User: A two-helix minibinder of 67 residues covers a patch of helices and loops on phosphoenolpyruvate synthase from Serratia plymuthica. What is that surface like?

Target: METQHMMLPPLIKESCEAYSHVITASVPNFIFTGVVEGDVVSASSYDLENKIVGIEQADPGYDWIFTHNIKGFFTAYGGANSHMAIRAAELGIPAVIGAGEAAFERWVASHSLRIDCDSHTVKIIS

Starting binder: SEEKERLAREIKEIFMEYMRRFRNRVVSAIKDSGLSEREKKRAVERLNAFISRIFLAFFAFIDELLQ

This is the structural model for those sequences.
Amino acid sequence: METQHMMLPPLIKESCEAYSHVITASVPNFIFTGVVEGDVVSASSYDLENKIVGIEQADPGYDWIFTHNIKGFFTAYGGANSHMAIRAAELGIPAVIGAGEAAFERWVASHSLRIDCDSHTVKIIS
Amino acid sequence: SEEKERLAREIKEIFMEYMRRFRNRVVSAIKDSGLSEREKKRAVERLNAFISRIFLAFFAFIDELLQ
């Protein structure tokens, strides 16, 4: 297995994580800025108002969630160029795109989250 | 063109307003029905899938408009 490059210090590319790489690891894309904290629901919920919404995919079929006043949202799949990522930036809505199945399942099962798009962190509050 | 983009934004606003009203009203009808809680959840899931298909078609129309 070959470990490759570190972005900022180009001379240093050694890491224990390179040799313990998890095949399913994802690098999420944080969209827009700011910090939001709120109760978590899935898109199947009756009420999305003032919630942080979990949707599995970032495709245009989920754009309907923006018809509600949501605090933010997160996806398991998708990239920074996905429809939902572009729409979130356009509308000024904090989002985490492409967090992977493991993170998604933990977050969507939680009661409340804190999404910090400035520090690029997500914390389960309860 | 700038005119097409302005029109597309206006059409999106109109569409989003009516779709919000539509979903809210159908969810209310489901909640107030005599269906079991299990059937209500299933009905909302199916409604969301239907709305997702409408949104896919709508954004395809918007893309065509902007050509």

Reply: The target's helices present P60, G61, D63, W64, F66, T67, H83 and R87, beside a loop running from A43 to Y46. The patch mixes aromatic rings, charges and exposed backbone. All structures and effects here are computed predictions, with no experimental confirmation.

User: How does the binder fare with M19I, F55M and F59V? M19 has no steady contact, F55 rests on target D63 and W64, and F59 on target D63 and H83.

Reply: The candidate ranks lower than the starting design, which remains the parent for further mutations. I19 grazes target W64, M55 keeps only W64, and V59 has no steady partner. Losing both rings probably leaves the helical patch poorly covered.

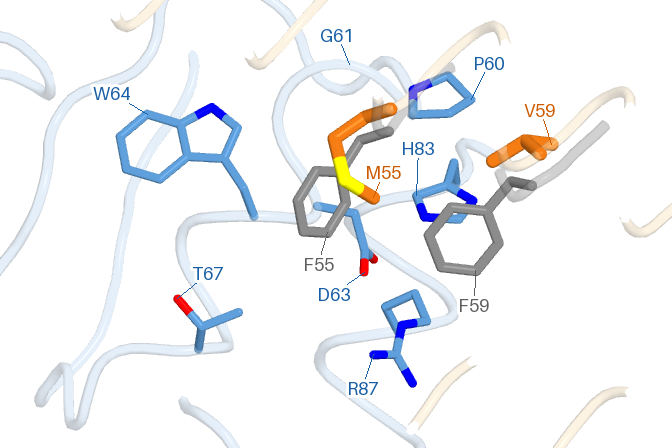
F55M and F59V near target D63, W64 and H83, with old side chains gray, new ones orange and target residues blue. In every panel, a dashed line is a polar contact in that particular model; some don't hold up in repeat predictions, and the text doesn't count them.

User: What about S52G? The serine sits against target G61 and hydrogen-bonds to its backbone and to W64.

Reply: Computed binding goes down. Glycine has no hydroxyl for those bonds, and contacts shift elsewhere, including a new salt bridge from binder K12 to target E90. The serine may help hold the binder in register.

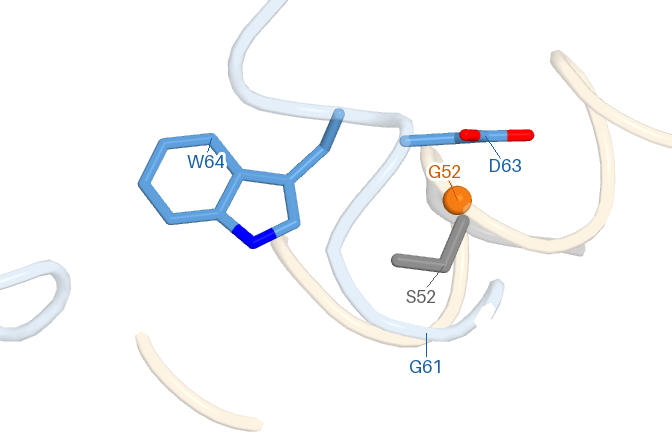
S52G beside target G61, D63 and W64.

User: And M16N, V44M and F55L? M16 lies against target F66 and T67, V44 against Y46, and F55 against D63 and W64.

Reply: This candidate underperforms badly in silico. It cannot be placed reliably, so its contacts are unknown. Less nonpolar bulk at 16 and 55 is a plausible cause, but no mutation is isolated.

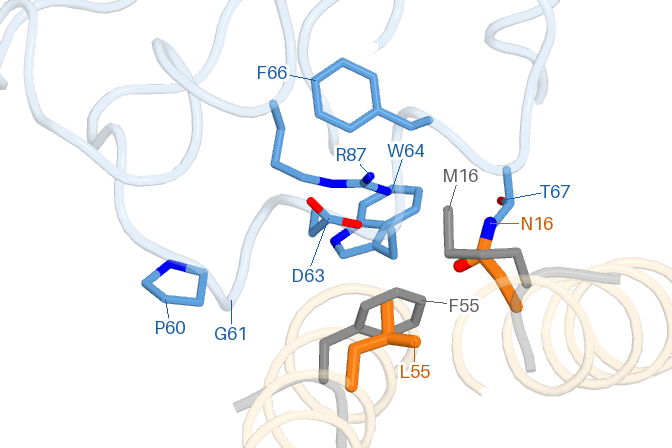
F55L and M16N near target W64, F66 and T67.

User: Next come R20D, E37M and S52H. R20 forms a salt bridge with target E49 and bonds to T67's backbone, E37 skims target Y46, and S52 bonds to G61 and W64.

Reply: The set is predicted to diminish binding, and the pose shifts. M37 meets target Y46, but D20 lies near the like charge of target D63, and H52 trades the serine's bonds for one to target D59. Repulsion and crowding could both contribute.

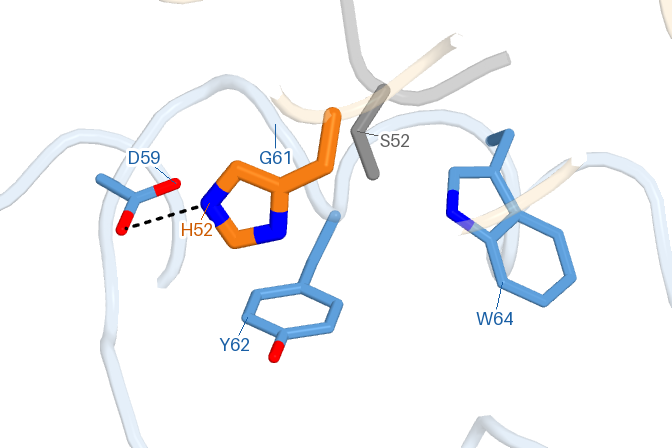
S52H among target D59, G61, Y62 and W64.

User: What do K12I, R20G and F59Y do? K12 sits near the positive target R87, R20 holds E49 and T67, and F59 touches D63 and H83.

Reply: Computed binding goes up, and this becomes the parent. Y59 keeps the ring contacts, reaches target P60 and hydrogen-bonds to target D63, while I12 removes a likely repulsion. Either may help, and the combination tolerates losing R20's salt bridge.

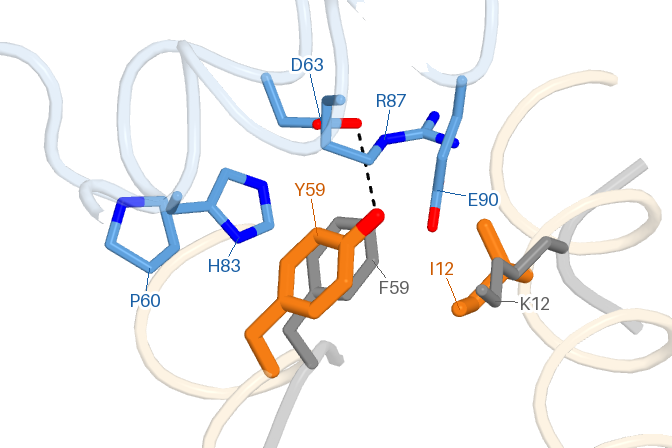
F59Y and K12I near target P60, D63, H83 and R87.

User: Does E37D matter? The glutamate only brushes target Y46.

Reply: The ranking is essentially unchanged, and the parent stays. Aspartate has the same charge and an equally marginal contact.

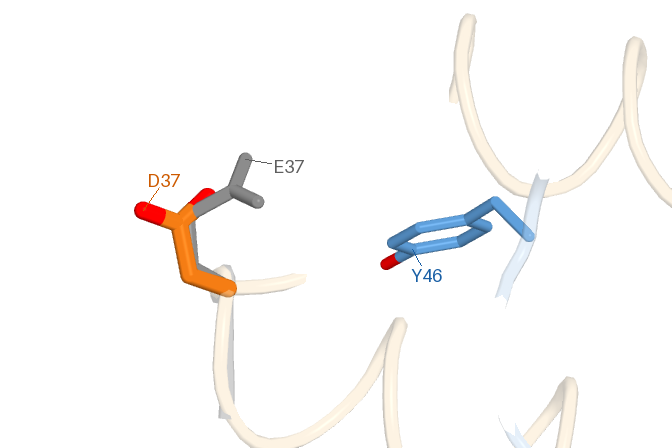
E37D beside target Y46.

User: And K40M, where the lysine also just skims target Y46?

Reply: Computed binding holds about level, so the mutation is not kept. Methionine does settle against the ring, but that extra contact apparently adds little.

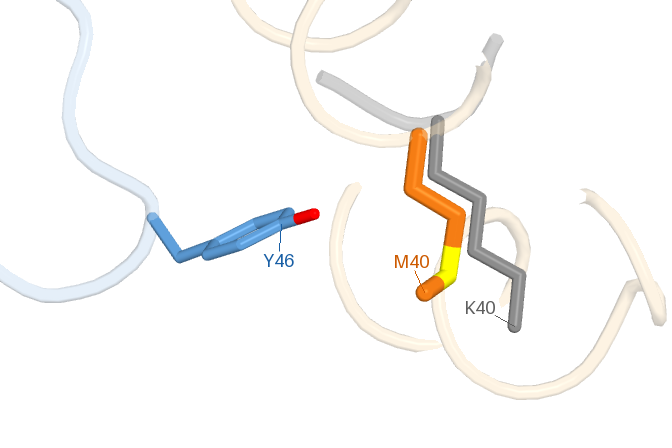
K40M beside target Y46.

User: How about M16P, V27T and I51Q? M16 covers target F66 and T67, V27 grazes Y46, and I51 leans on W64.

Reply: The candidate ranks far lower, with no dependable pose. Proline may disrupt the first helix, and glutamine puts a polar group where isoleucine meets the target's tryptophan, though their effects cannot be separated.

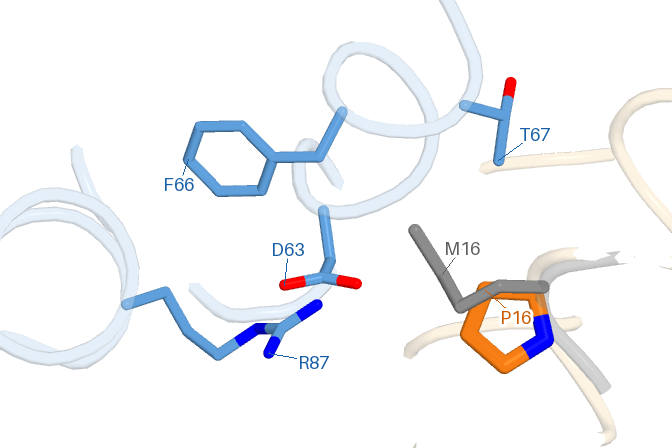
M16P near target F66, T67 and R87.

User: What does S52L do to the parent, whose serine bonds to target G61 and W64?

Reply: It is predicted to diminish binding sharply. Leucine presses on target G61 and Y62 but makes neither bond, and binder Y59 loses target P60. Glycine, histidine and leucine all forfeit the same bonds, suggesting that this spot needs a small hydroxyl side chain.

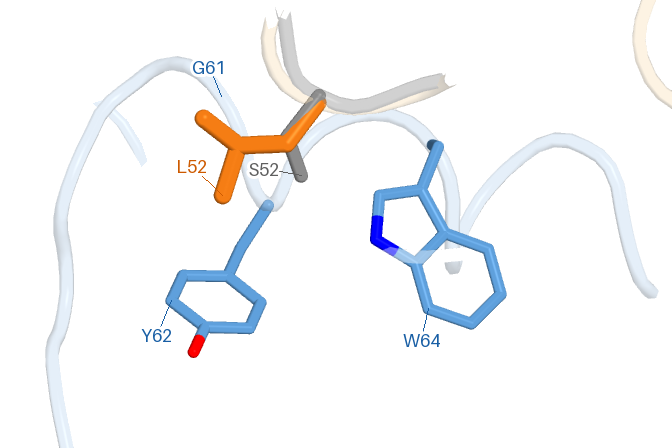
S52L against target G61, Y62 and W64.

User: And M16Y alone, replacing the methionine on target F66 and T67?

Reply: It outperforms the parent in silico and is carried forward. Y16 keeps T67, gives up F66, and both touches and hydrogen-bonds to target R87. A ring with a polar tip seems well suited to this partly charged surface. Binder V27 and F55 also gain contact with target Y46 and T67 respectively, while a few other loop contacts lapse.

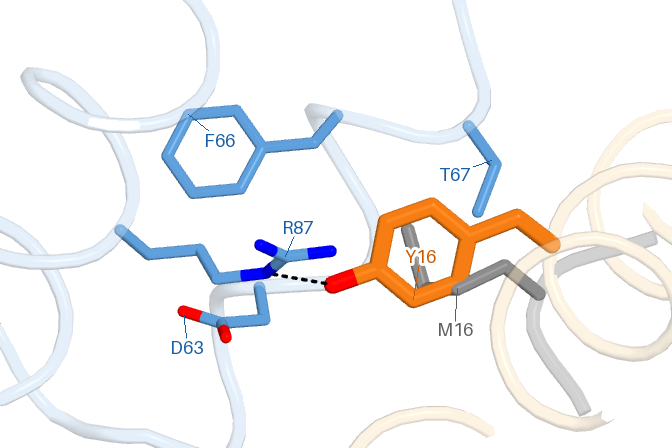
M16Y near target F66, T67 and R87.

User: What happens with Y16N, K31G and Y59I? Y16 engages target T67 and R87, K31 lies on Y46, and Y59 engages D63 and H83.

Reply: Computed binding goes down steeply, and no trustworthy placement emerges. Removing both tyrosines and the lysine's side chain probably strips support from several parts of the interface at once.

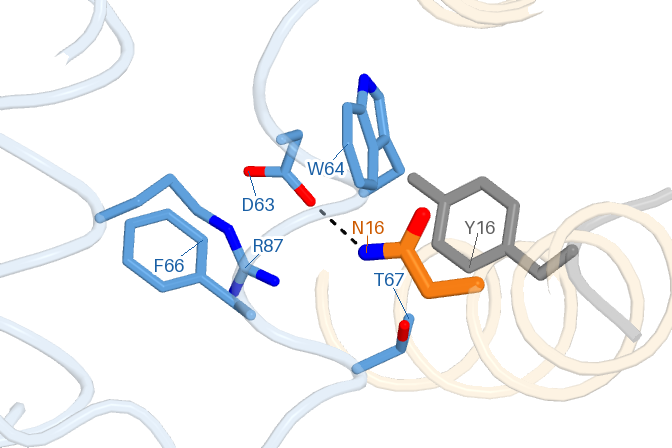
Y16N near target T67 and R87.

User: Take M19N, V44N and F55M. M19 brushes target T67, V44 contacts S44 and Y46, and F55 spans D63, W64 and T67.

Reply: This ranks far below the parent. Without a reliable pose, the reason is only an inference: two nonpolar side chains turn polar, and the ring beside target W64 disappears.

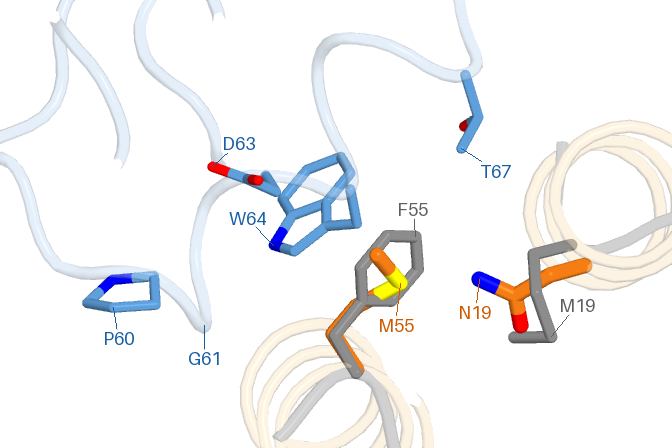
F55M and M19N near target D63, W64 and T67.

User: What of R9E, R46A and D63E? None of these binder residues touches the target steadily.

Reply: Together they are predicted to boost binding, and the candidate becomes the parent. The new residues make no steady contact either, so the contacts do not explain the gain. Net charge or helix stability might play a part.

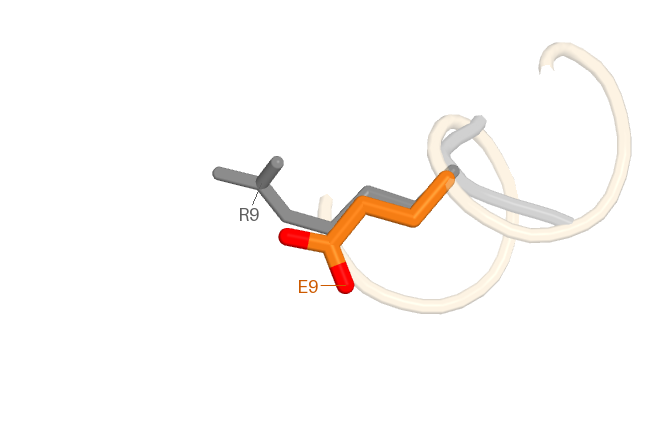
R9E, with no target residue close enough to be drawn.

User: And K31R, F55Y and Y59L? K31 rests on target Y46, F55 on D63, W64 and T67, and Y59 bonds to D63 and touches H83.

Reply: The candidate underperforms by a wide margin in silico. R31 keeps Y46, and Y55 bonds to target D63 but leaves W64 and T67. L59 has no steady contact, while binder S52 loses its bond to W64 and L56 loses target P60 and G61. The new hydroxyl seemingly cannot make up for the lost packing.

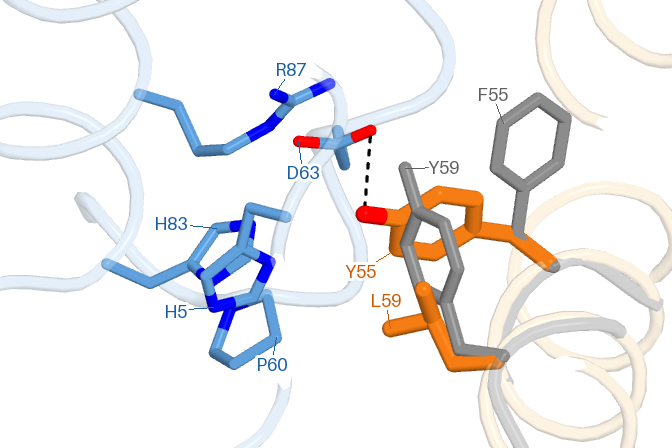
F55Y and Y59L near target P60, D63 and H83.

User: How do Y16N, R23Y and N48K fare? Y16 bonds to target R87. R23 bonds to the backbone of target S45 and Y46, N48 to that of A43, and both flank W64.

Reply: Computed binding goes down heavily, leaving no credible pose. The backbone bonds likely depend on the reach and shape of arginine and asparagine, but losing Y16 could also be responsible.

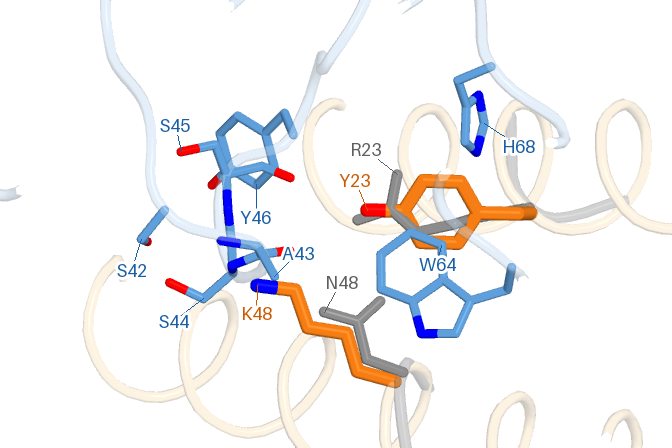
R23Y and N48K near target A43, S45, Y46 and W64.

User: What about V27A, V44I and L56I? V27 touches target Y46, V44 touches S44 and Y46, and L56 covers P60 and G61.

Reply: The candidate ranks about level with the parent, which stays. Each replacement keeps the same partners, so these positions appear to tolerate modest nonpolar swaps.

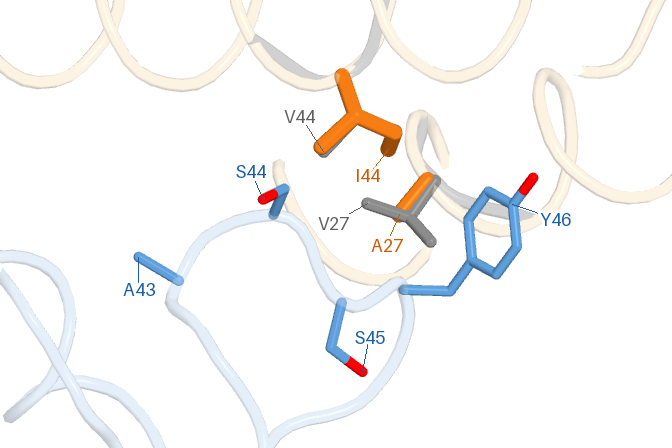
V44I and V27A near target S44 and Y46.

User: Which design comes out best, and what does this target want?

Reply: The best carries R9E, K12I, M16Y, R20G, R46A, F59Y and D63E. It ranks far higher than the start, with a confidently predicted interface.

Final binder: SEEKERLAEEIIEIFYEYMGRFRNRVVSAIKDSGLSEREKKRAVEALNAFISRIFLAFYAFIEELLQ

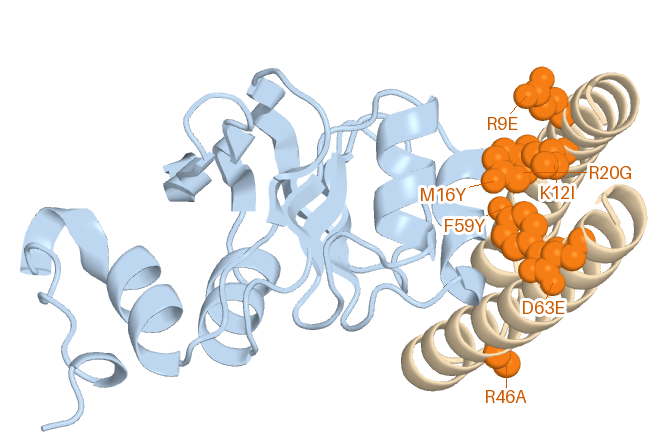
The final complex, with the target pale blue, the binder pale orange and side chains that differ from the start as orange spheres.

The predictions favor tyrosine at binder position 16, bonding to target R87, and serine at 52, bonding to target G61 and W64. Single mutations support both. Evidence from combined mutations favors tyrosine at 59 against target D63 and H83, and phenylalanine at 55, which joins I51 on target W64. Binder R23 and N48 tie down the target loop's backbone and K31 lies along Y46, while 27, 44 and 56 suit small or medium nonpolar side chains.

The predictions disfavor removing or enlarging the side chain at 52. With less certainty, they also argue against non-aromatic residues at 55 and 59, asparagine or proline at 16, polar replacements at 44 and 51, and like charges facing target D63 or R87.